User: A helical phenylalanine, met by both CDR1 and CDR2 of a nanobody, marks this site on a Colicin D immunity protein domain-containing protein from Burkholderiaceae.

Target: MQTTELLQELIDAVEAGGDAATFLGEAFISFYRGGKNKVDLRDSCKLDQRNFQLFTEMLTLRRRPGWSDDELHRVEQQIKKLLQITA

Starting nanobody: EVQLVESGGGLVQPGGSLTLSCAASGSSIKDAFVAWYRQAPGKKRELVAGIPPNGKGFYMDSVKGRFTISRDNAKNSVYLQMNSLRAEDTAVYYCTAITRDERTGFFIFYWGQGTLVTVSS

Predicted starting complex, target first:
């Protein structure tokens, strides 16, 4: 999966809402910026197979070509807005 | 720190079975997300299967129904049972454990050195 497609699918999954959306969104913020937000890896068991694949691919983003910090920052800002609506 | 050692690779005929082991030392992996990746010569490393803490394994479509991932926290280990092996399963298999550093909030990856699986008639 190319980086642009992965990031769009992550946004779509967060937009869909629910427990999977909250976990994926918080995991992305933790992946991108770190910080003290609560991400419990045990909650990954709540993901379906598709969202689980999105989670694992997200974690390897910086180890593959095609990512940029500006793009990740835009995605972070969008996810933060979505989580405020869905939280 | 966590160190991971894979074992159980070898030469097997098509249709055969192997069990890969990923033994961790240094710290417990009971709270880690653990995954198996594989890399065939000249190809990119690809996800094969993963197992979250306290959950069931997930599998990529290419191995679903043939491979089973399991966790034994008492032995600080994860296993990949590979059945009905095919030539396209030939690769170096890597175990990874993913943890979250509570001080920084970033994810930490630990990788093993890999174990070679060759499926050939």
């Amino acid at each position: 999966m190319q980086t642009t497609e992965l990031l769009q699918e992550l946004i779509d999954a967060v937009e869909a809402g629910g427990d999977a959306a909250t976990f994926l969104g918080e995991a992305f913020i933790s992946f991108y910026r770190g910080g003290k937000n609560k991400v419990d890896l045990r909650d990954s068991c709540k993901l379906d197979q598709r969202n689980f694949q999105l989670f694992t691919e997200m974690l390897t983003l910086r180890r593959r070509p095609g990512w940029s910090d500006d793009e990740l920052h835009r995605v972070e800002q969008q996810i933060k807005k979505l989580l405020q609506i869905t939280a | 720190e966590v160190q991971l050692v894979e074992s159980g690779g070898g030469l097997v005929q098509p249709g055969g079975s192997l069990t890969l082991s990923c033994a961790a030392s240094g710290s417990s992996i009971k709270d880690a997300f653990v995954a198996w990746y594989r890399q065939a010569p000249g190809k990119k490393r690809e996800l094969v299967a993963g197992i979250p803490p306290n959950g069931k394994g997930f599998y990529m479509d290419s191995v679903k129904g043939r491979f089973t991932i399991s966790r034994d926290n008492a032995k600080n280990s994860v296993y990949l049972q590979m059945n009905s092996l095919r030539a396209e399963d030939t690769a170096v298999y890597y175990c990874t454990a993913i943890t979250r550093d509570e001080r920084t909030g970033f994810f930490i990856f630990y990788w093993g050195q890999g174990t070679l699986v060759t499926v050939s008639s």

How should I read the comparisons?

Advisor: All structures and binding effects here are computed predictions, not experimental measurements. Numbering runs sequentially along each chain, without an antibody scheme, making that phenylalanine target F52. Each design is compared with the baseline, the best nanobody so far.

User: Does D31->W render the binder less effective at binding the target?

Advisor: No, it is predicted to be about equally effective, so the baseline stays. In CDR1, D31 forms a salt bridge with target R42, while tryptophan lies against that arginine. The packing may offset the lost charge pair.

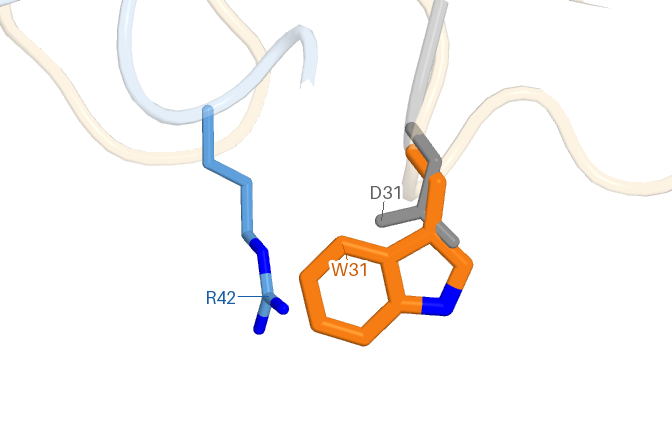
D31->W beside target R42, with the old side chain gray, the new one orange and target residues blue. The close-ups each come from a single predicted structure, whose polar contacts are dashed; the text goes by what most predictions agree on, which may be fewer bonds.

User: Assess whether T104->R damages binding.

Advisor: It does; predicted binding suffers, and threonine stays. This CDR3 residue makes a backbone-to-backbone hydrogen bond with target G35. The arginine design has no reliable placement on the target, so contacts cannot explain the loss.

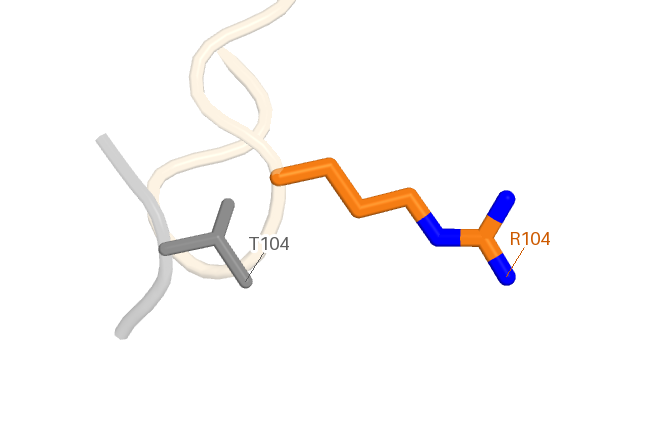
T104->R, with no target residue near enough to draw.

User: Up, down or flat: how does G105->Q affect binding?

Advisor: Down, in the prediction. The backbone of G105 in CDR3 hydrogen-bonds to target S30. Glycine may allow a loop shape that glutamine resists, but the new design's position is too uncertain to tell.

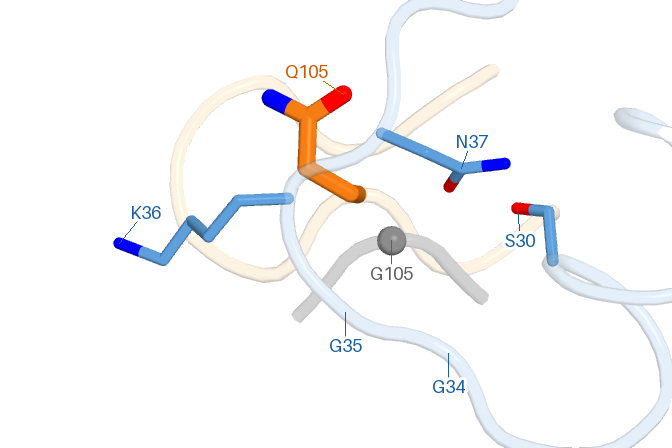
G105->Q overlaid on the baseline pose, near target S30, G34, G35, K36 and N37.

User: Sort F33->V into one of three bins: stronger binder, weaker binder or no change.

Advisor: Stronger binder, by a large predicted margin, and this becomes the baseline. In CDR1, F33 rests against target F52 and T56. Valine keeps F52 and trades T56 for target L41, while binder F107 gains contact with target F55. A compact, branched side chain probably lets these hydrophobic surfaces settle together more closely than a ring does.

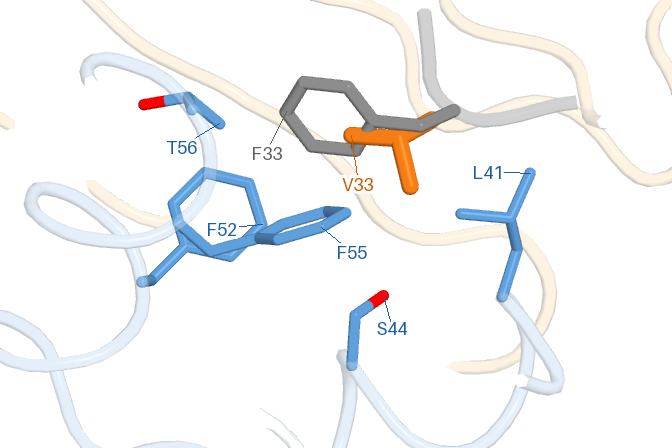
F33->V among target L41, S44, F52, F55 and T56.

User: Does I98->M make the binder less effective?

Advisor: No, modelled binding is about equal, and isoleucine stays. I98 in CDR3 touches target L59. The flexible methionine also reaches target T56, and binder K64 gains a hydrogen bond to target Q49, but these additions bring no clear benefit.

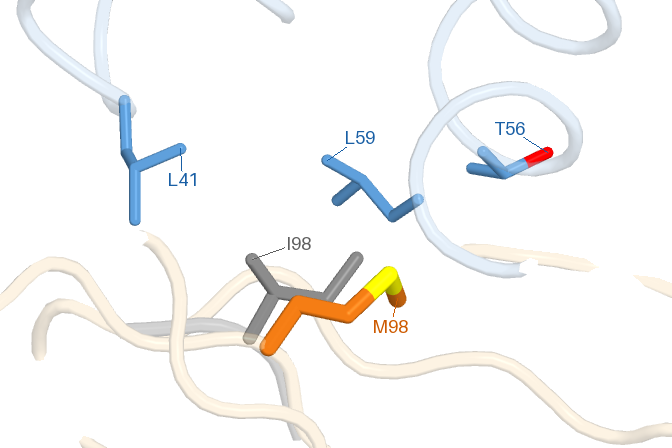
I98->M near target L41, T56 and L59.

User: Assess whether R100->L harms binding.

Advisor: It doesn't; predicted binding is stable, and the baseline is unchanged. R100 in CDR3 hydrogen-bonds to target S30, N37 and the backbones of N37 and V39. Leucine simply leans on N37. Those bonds may be worth little overall, since water can also satisfy polar groups.

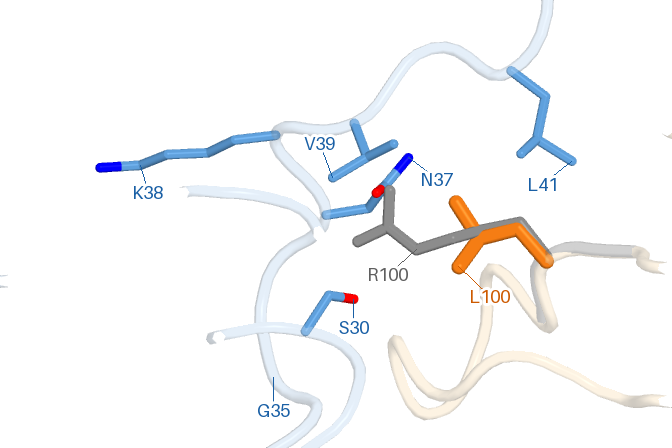
R100->L near target S30, G35, N37, K38, V39 and L41.

User: Is binding up, down or flat with T104->S?

Advisor: Flat, as modelled, so T104 remains. Serine preserves the main-chain hydrogen bond with target G35, suggesting that threonine's extra methyl group matters little.

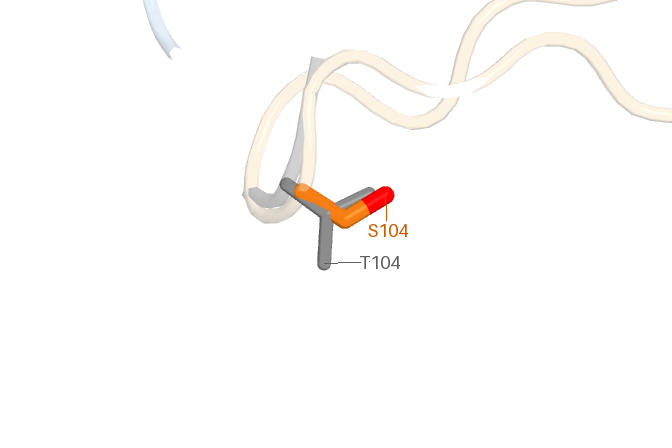
T104->S, with no target residue within drawing distance.

User: Which bin fits F106->R: stronger, weaker or no change?

Advisor: Weaker, with a large predicted loss. F106 in CDR3 lies against target R33 and G34, whereas arginine finds no lasting contact. The flat ring probably suits the backbone exposed at glycine, and a positive charge may be unwelcome beside R33.

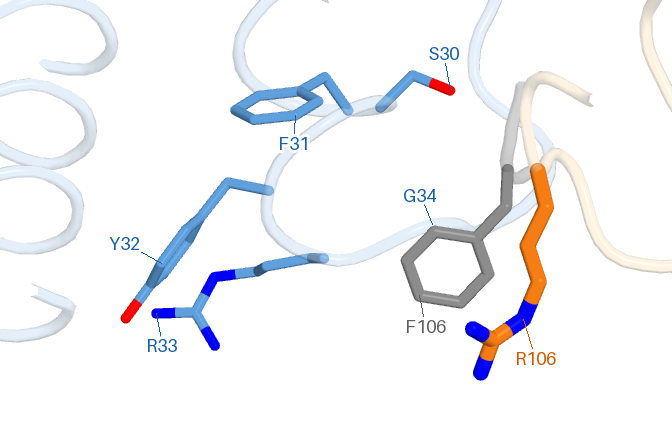
F106->R beside target S30, F31, Y32, R33 and G34.

User: Does F107->Y leave the binder less effective?

Advisor: Yes, it is predicted to be far less effective. F107 in CDR3 sits among target A27, S30, F31, V39, L41, F55 and L59. Tyrosine loses A27 and V39. Its hydroxyl probably adds bulk and polarity that this mostly hydrophobic pocket accommodates poorly.

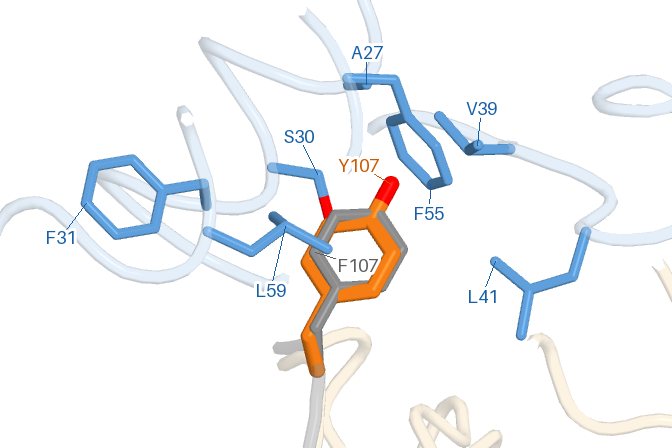
F107->Y among target A27, S30, F31, V39, L41, F55 and L59.

User: Judge whether R100->N damages binding.

Advisor: It doesn't; computed binding holds steady, and arginine stays. Of the old hydrogen bonds, asparagine retains only the one to the backbone of target V39, while binder I98 gains contact with target T56. Arginine's length and charge again look dispensable.

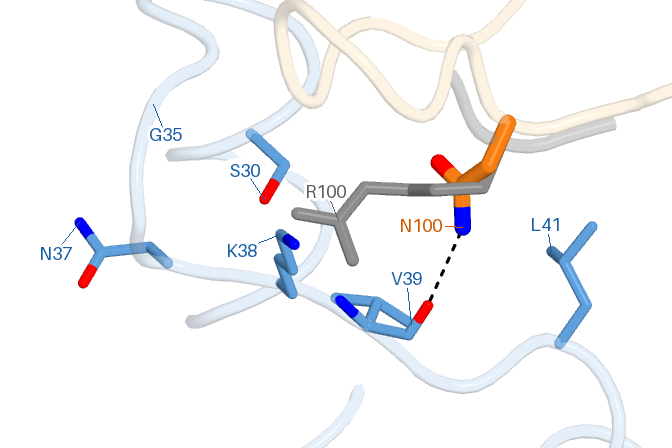
R100->N near target S30, G35, N37, K38, V39 and L41.

User: Up, down or flat for F58->Y?

Advisor: Flat, by prediction, so F58 stays. This CDR2 ring contacts target L47, D48, Q49 and F52. Tyrosine adds hydrogen bonds to the target backbone at S44, C45 and L47, but loses D48, and binder D61 loses its bond to target Q49. The gains and losses may cancel.

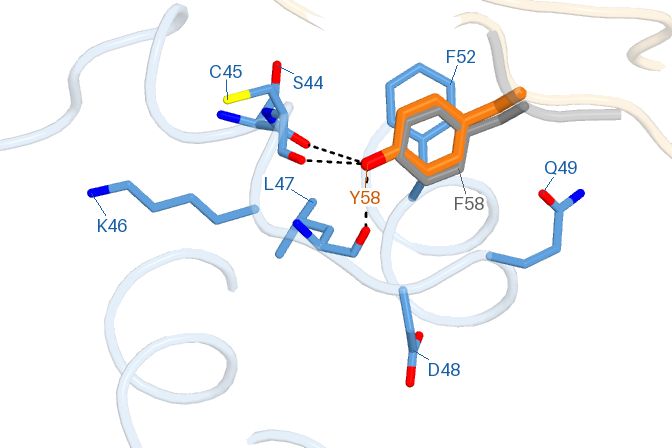
F58->Y beside target S44, C45, K46, L47, D48, Q49 and F52.

User: On the baseline carrying V33, is G105->Q stronger, weaker or no change?

Advisor: Weaker, according to the prediction. Glycine only grazes target S30, G34 and G35. Glutamine touches G35 and bonds to S30 through its backbone, but binder T104 loses its backbone bond with G35. A side chain here may disturb the neighbouring loop geometry.

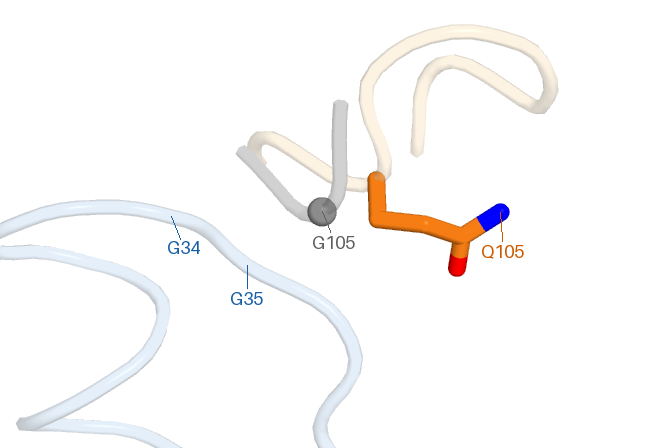
G105->Q beside target G34 and G35.

User: Does F109->M render the binder less effective?

Advisor: No, it is predicted to be more effective, and M109 joins V33 in the baseline. F109 in CDR3 contacts target L59 and R63, with a backbone hydrogen bond to R63. Methionine lies against target L59 and T60, and binder framework Y37 gains a hydrogen bond to target E57. A flexible hydrophobic chain may follow this helix better than a rigid ring.

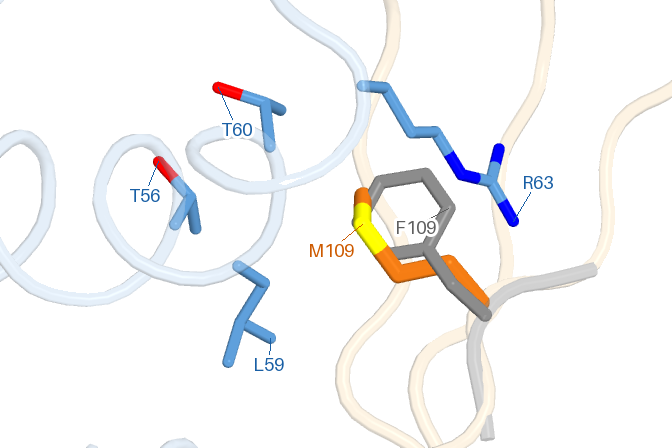
F109->M near target T56, L59, T60 and R63.

User: Assess whether F58->M hurts binding.

Advisor: It doesn't; expected binding is stable, and the baseline keeps F58. The ring spans target C45, L47, D48, Q49 and F52, while methionine retains just D48 and F52. That smaller footprint appears sufficient.

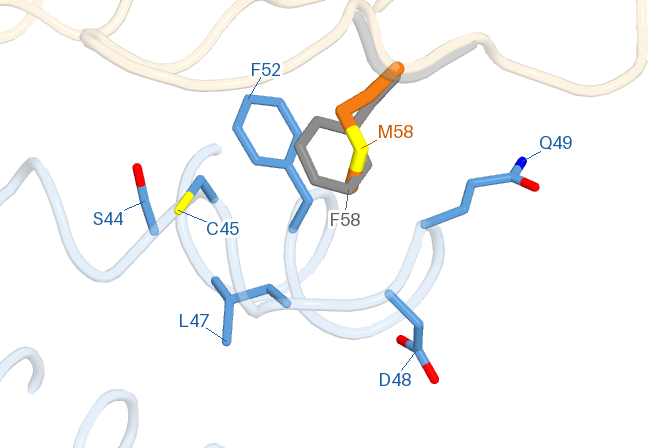
F58->M beside target S44, C45, L47, D48, Q49 and F52.

User: Does I98->Y send binding up, down or leave it flat?

Advisor: Down, and the predicted drop is large. Tyrosine keeps isoleucine's contacts with target T56 and L59 and adds a hydrogen bond to the T56 backbone. However, binder Y37 exchanges its bond with target E57 for one to that backbone, and binder F107 loses target F55. The bulky ring probably displaces its neighbours.

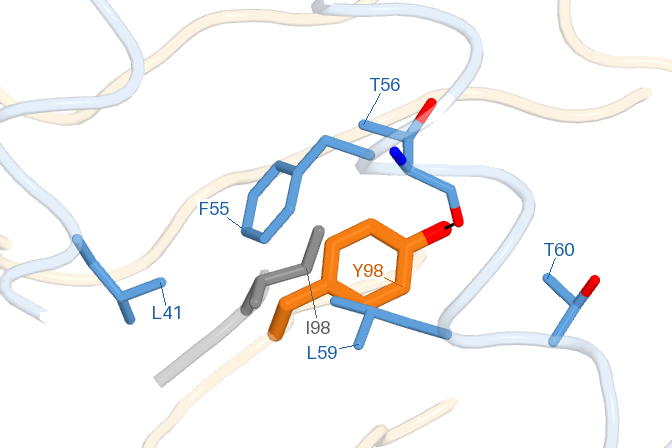
I98->Y among target L41, F55, T56, L59 and T60.

User: Sort Y59->F as stronger, weaker or no change.

Advisor: No change is predicted, so tyrosine stays. This CDR2 residue hydrogen-bonds to target Q49 through its backbone, and removing the side-chain hydroxyl leaves that bond intact.

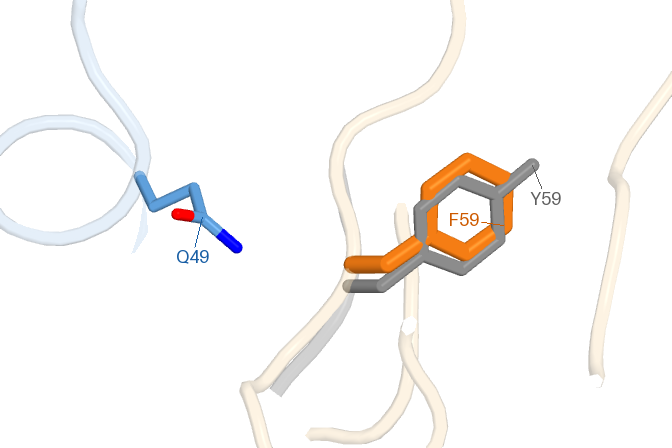
Y59->F beside target Q49.

User: Is the binder less effective with V33->Y?

Advisor: Yes, far less effective in the prediction. Valine touches target L41 and F52. Tyrosine gives up L41, reaches target F55 and T56, and hydrogen-bonds to T56, while binder F107 loses F55. As with the original phenylalanine, a ring here seems to crowd the interface, and the added bond does not compensate.

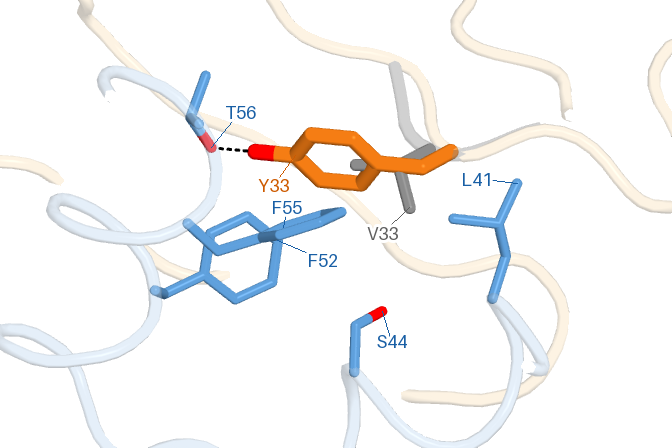
V33->Y among target L41, S44, F52, F55 and T56.

User: Assess whether F107->L damages binding.

Advisor: It doesn't; predicted binding improves, and the mutation enters the baseline. Leucine keeps target A27, S30, F31 and V39, gives up L41, F55 and L59, and forms a backbone-to-backbone hydrogen bond with S30. Binder V33 now reaches target F55 and binder Y37 bonds to target T56, although binder R100 loses some hydrogen bonds. The smaller nonpolar side chain may let the loop sit closer.

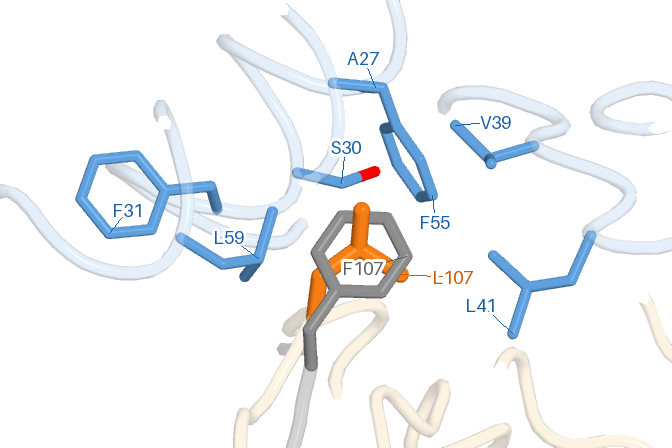
F107->L among target A27, S30, F31, V39, L41, F55 and L59.

User: With L107 in place, is R100->L up, down or flat?

Advisor: Flat, as computed, so R100 remains. Here arginine bonds to the backbone of target N37 and rests on V39, while leucine only brushes target N37, V39 and L41. This side chain seems to contribute little.

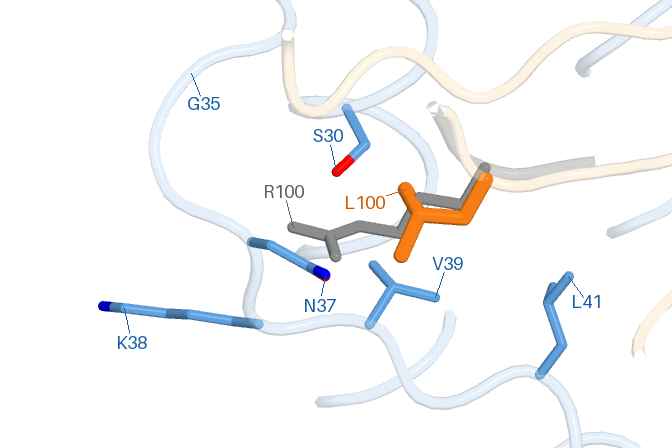
R100->L near target S30, G35, N37, K38, V39 and L41.

User: Which design ranks highest overall?

Advisor: The one carrying F33->V/F107->L/F109->M. It is predicted to bind far better than the starting nanobody, and its interface is modelled with confidence.

Its sequence: EVQLVESGGGLVQPGGSLTLSCAASGSSIKDAVVAWYRQAPGKKRELVAGIPPNGKGFYMDSVKGRFTISRDNAKNSVYLQMNSLRAEDTAVYYCTAITRDERTGFLIMYWGQGTLVTVSS

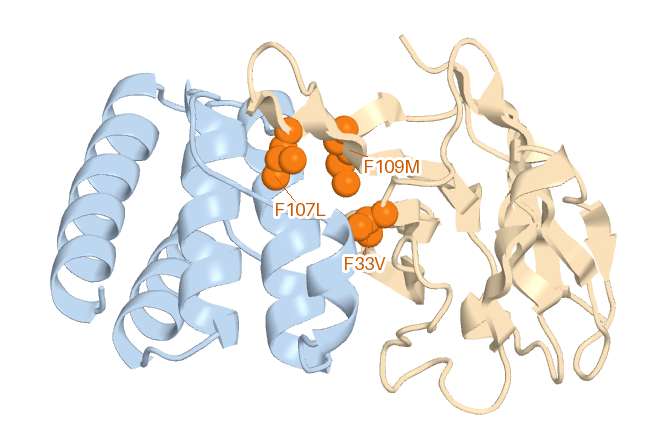
The whole final complex, with the target pale blue, the binder pale orange and the side chains changed by F33->V/F107->L/F109->M as orange spheres.

User: What does this target want from a binder?

Advisor: The predictions favor modestly sized, nonaromatic hydrophobic side chains at the heart of the interface. Binder V33 meets target L41, F52 and F55, and binder L107 meets target A27, S30, F31 and V39. Binder M109 lies on target L59 and T60, with isoleucine or methionine at binder position 98 beside target T56 and L59. In CDR3, they also favor keeping glycine at 105 and the F106 ring against target R33 and G34.

Binder positions 31, 58, 59 and 100 tolerate the substitutions tried, and 104 accepts serine. The predictions argue against aromatic rings at 33, tyrosine at 98 or 107, arginine at 104 or 106, and glutamine at 105. On this surface, they favor a good hydrophobic fit over extra hydrogen bonds gained through added bulk.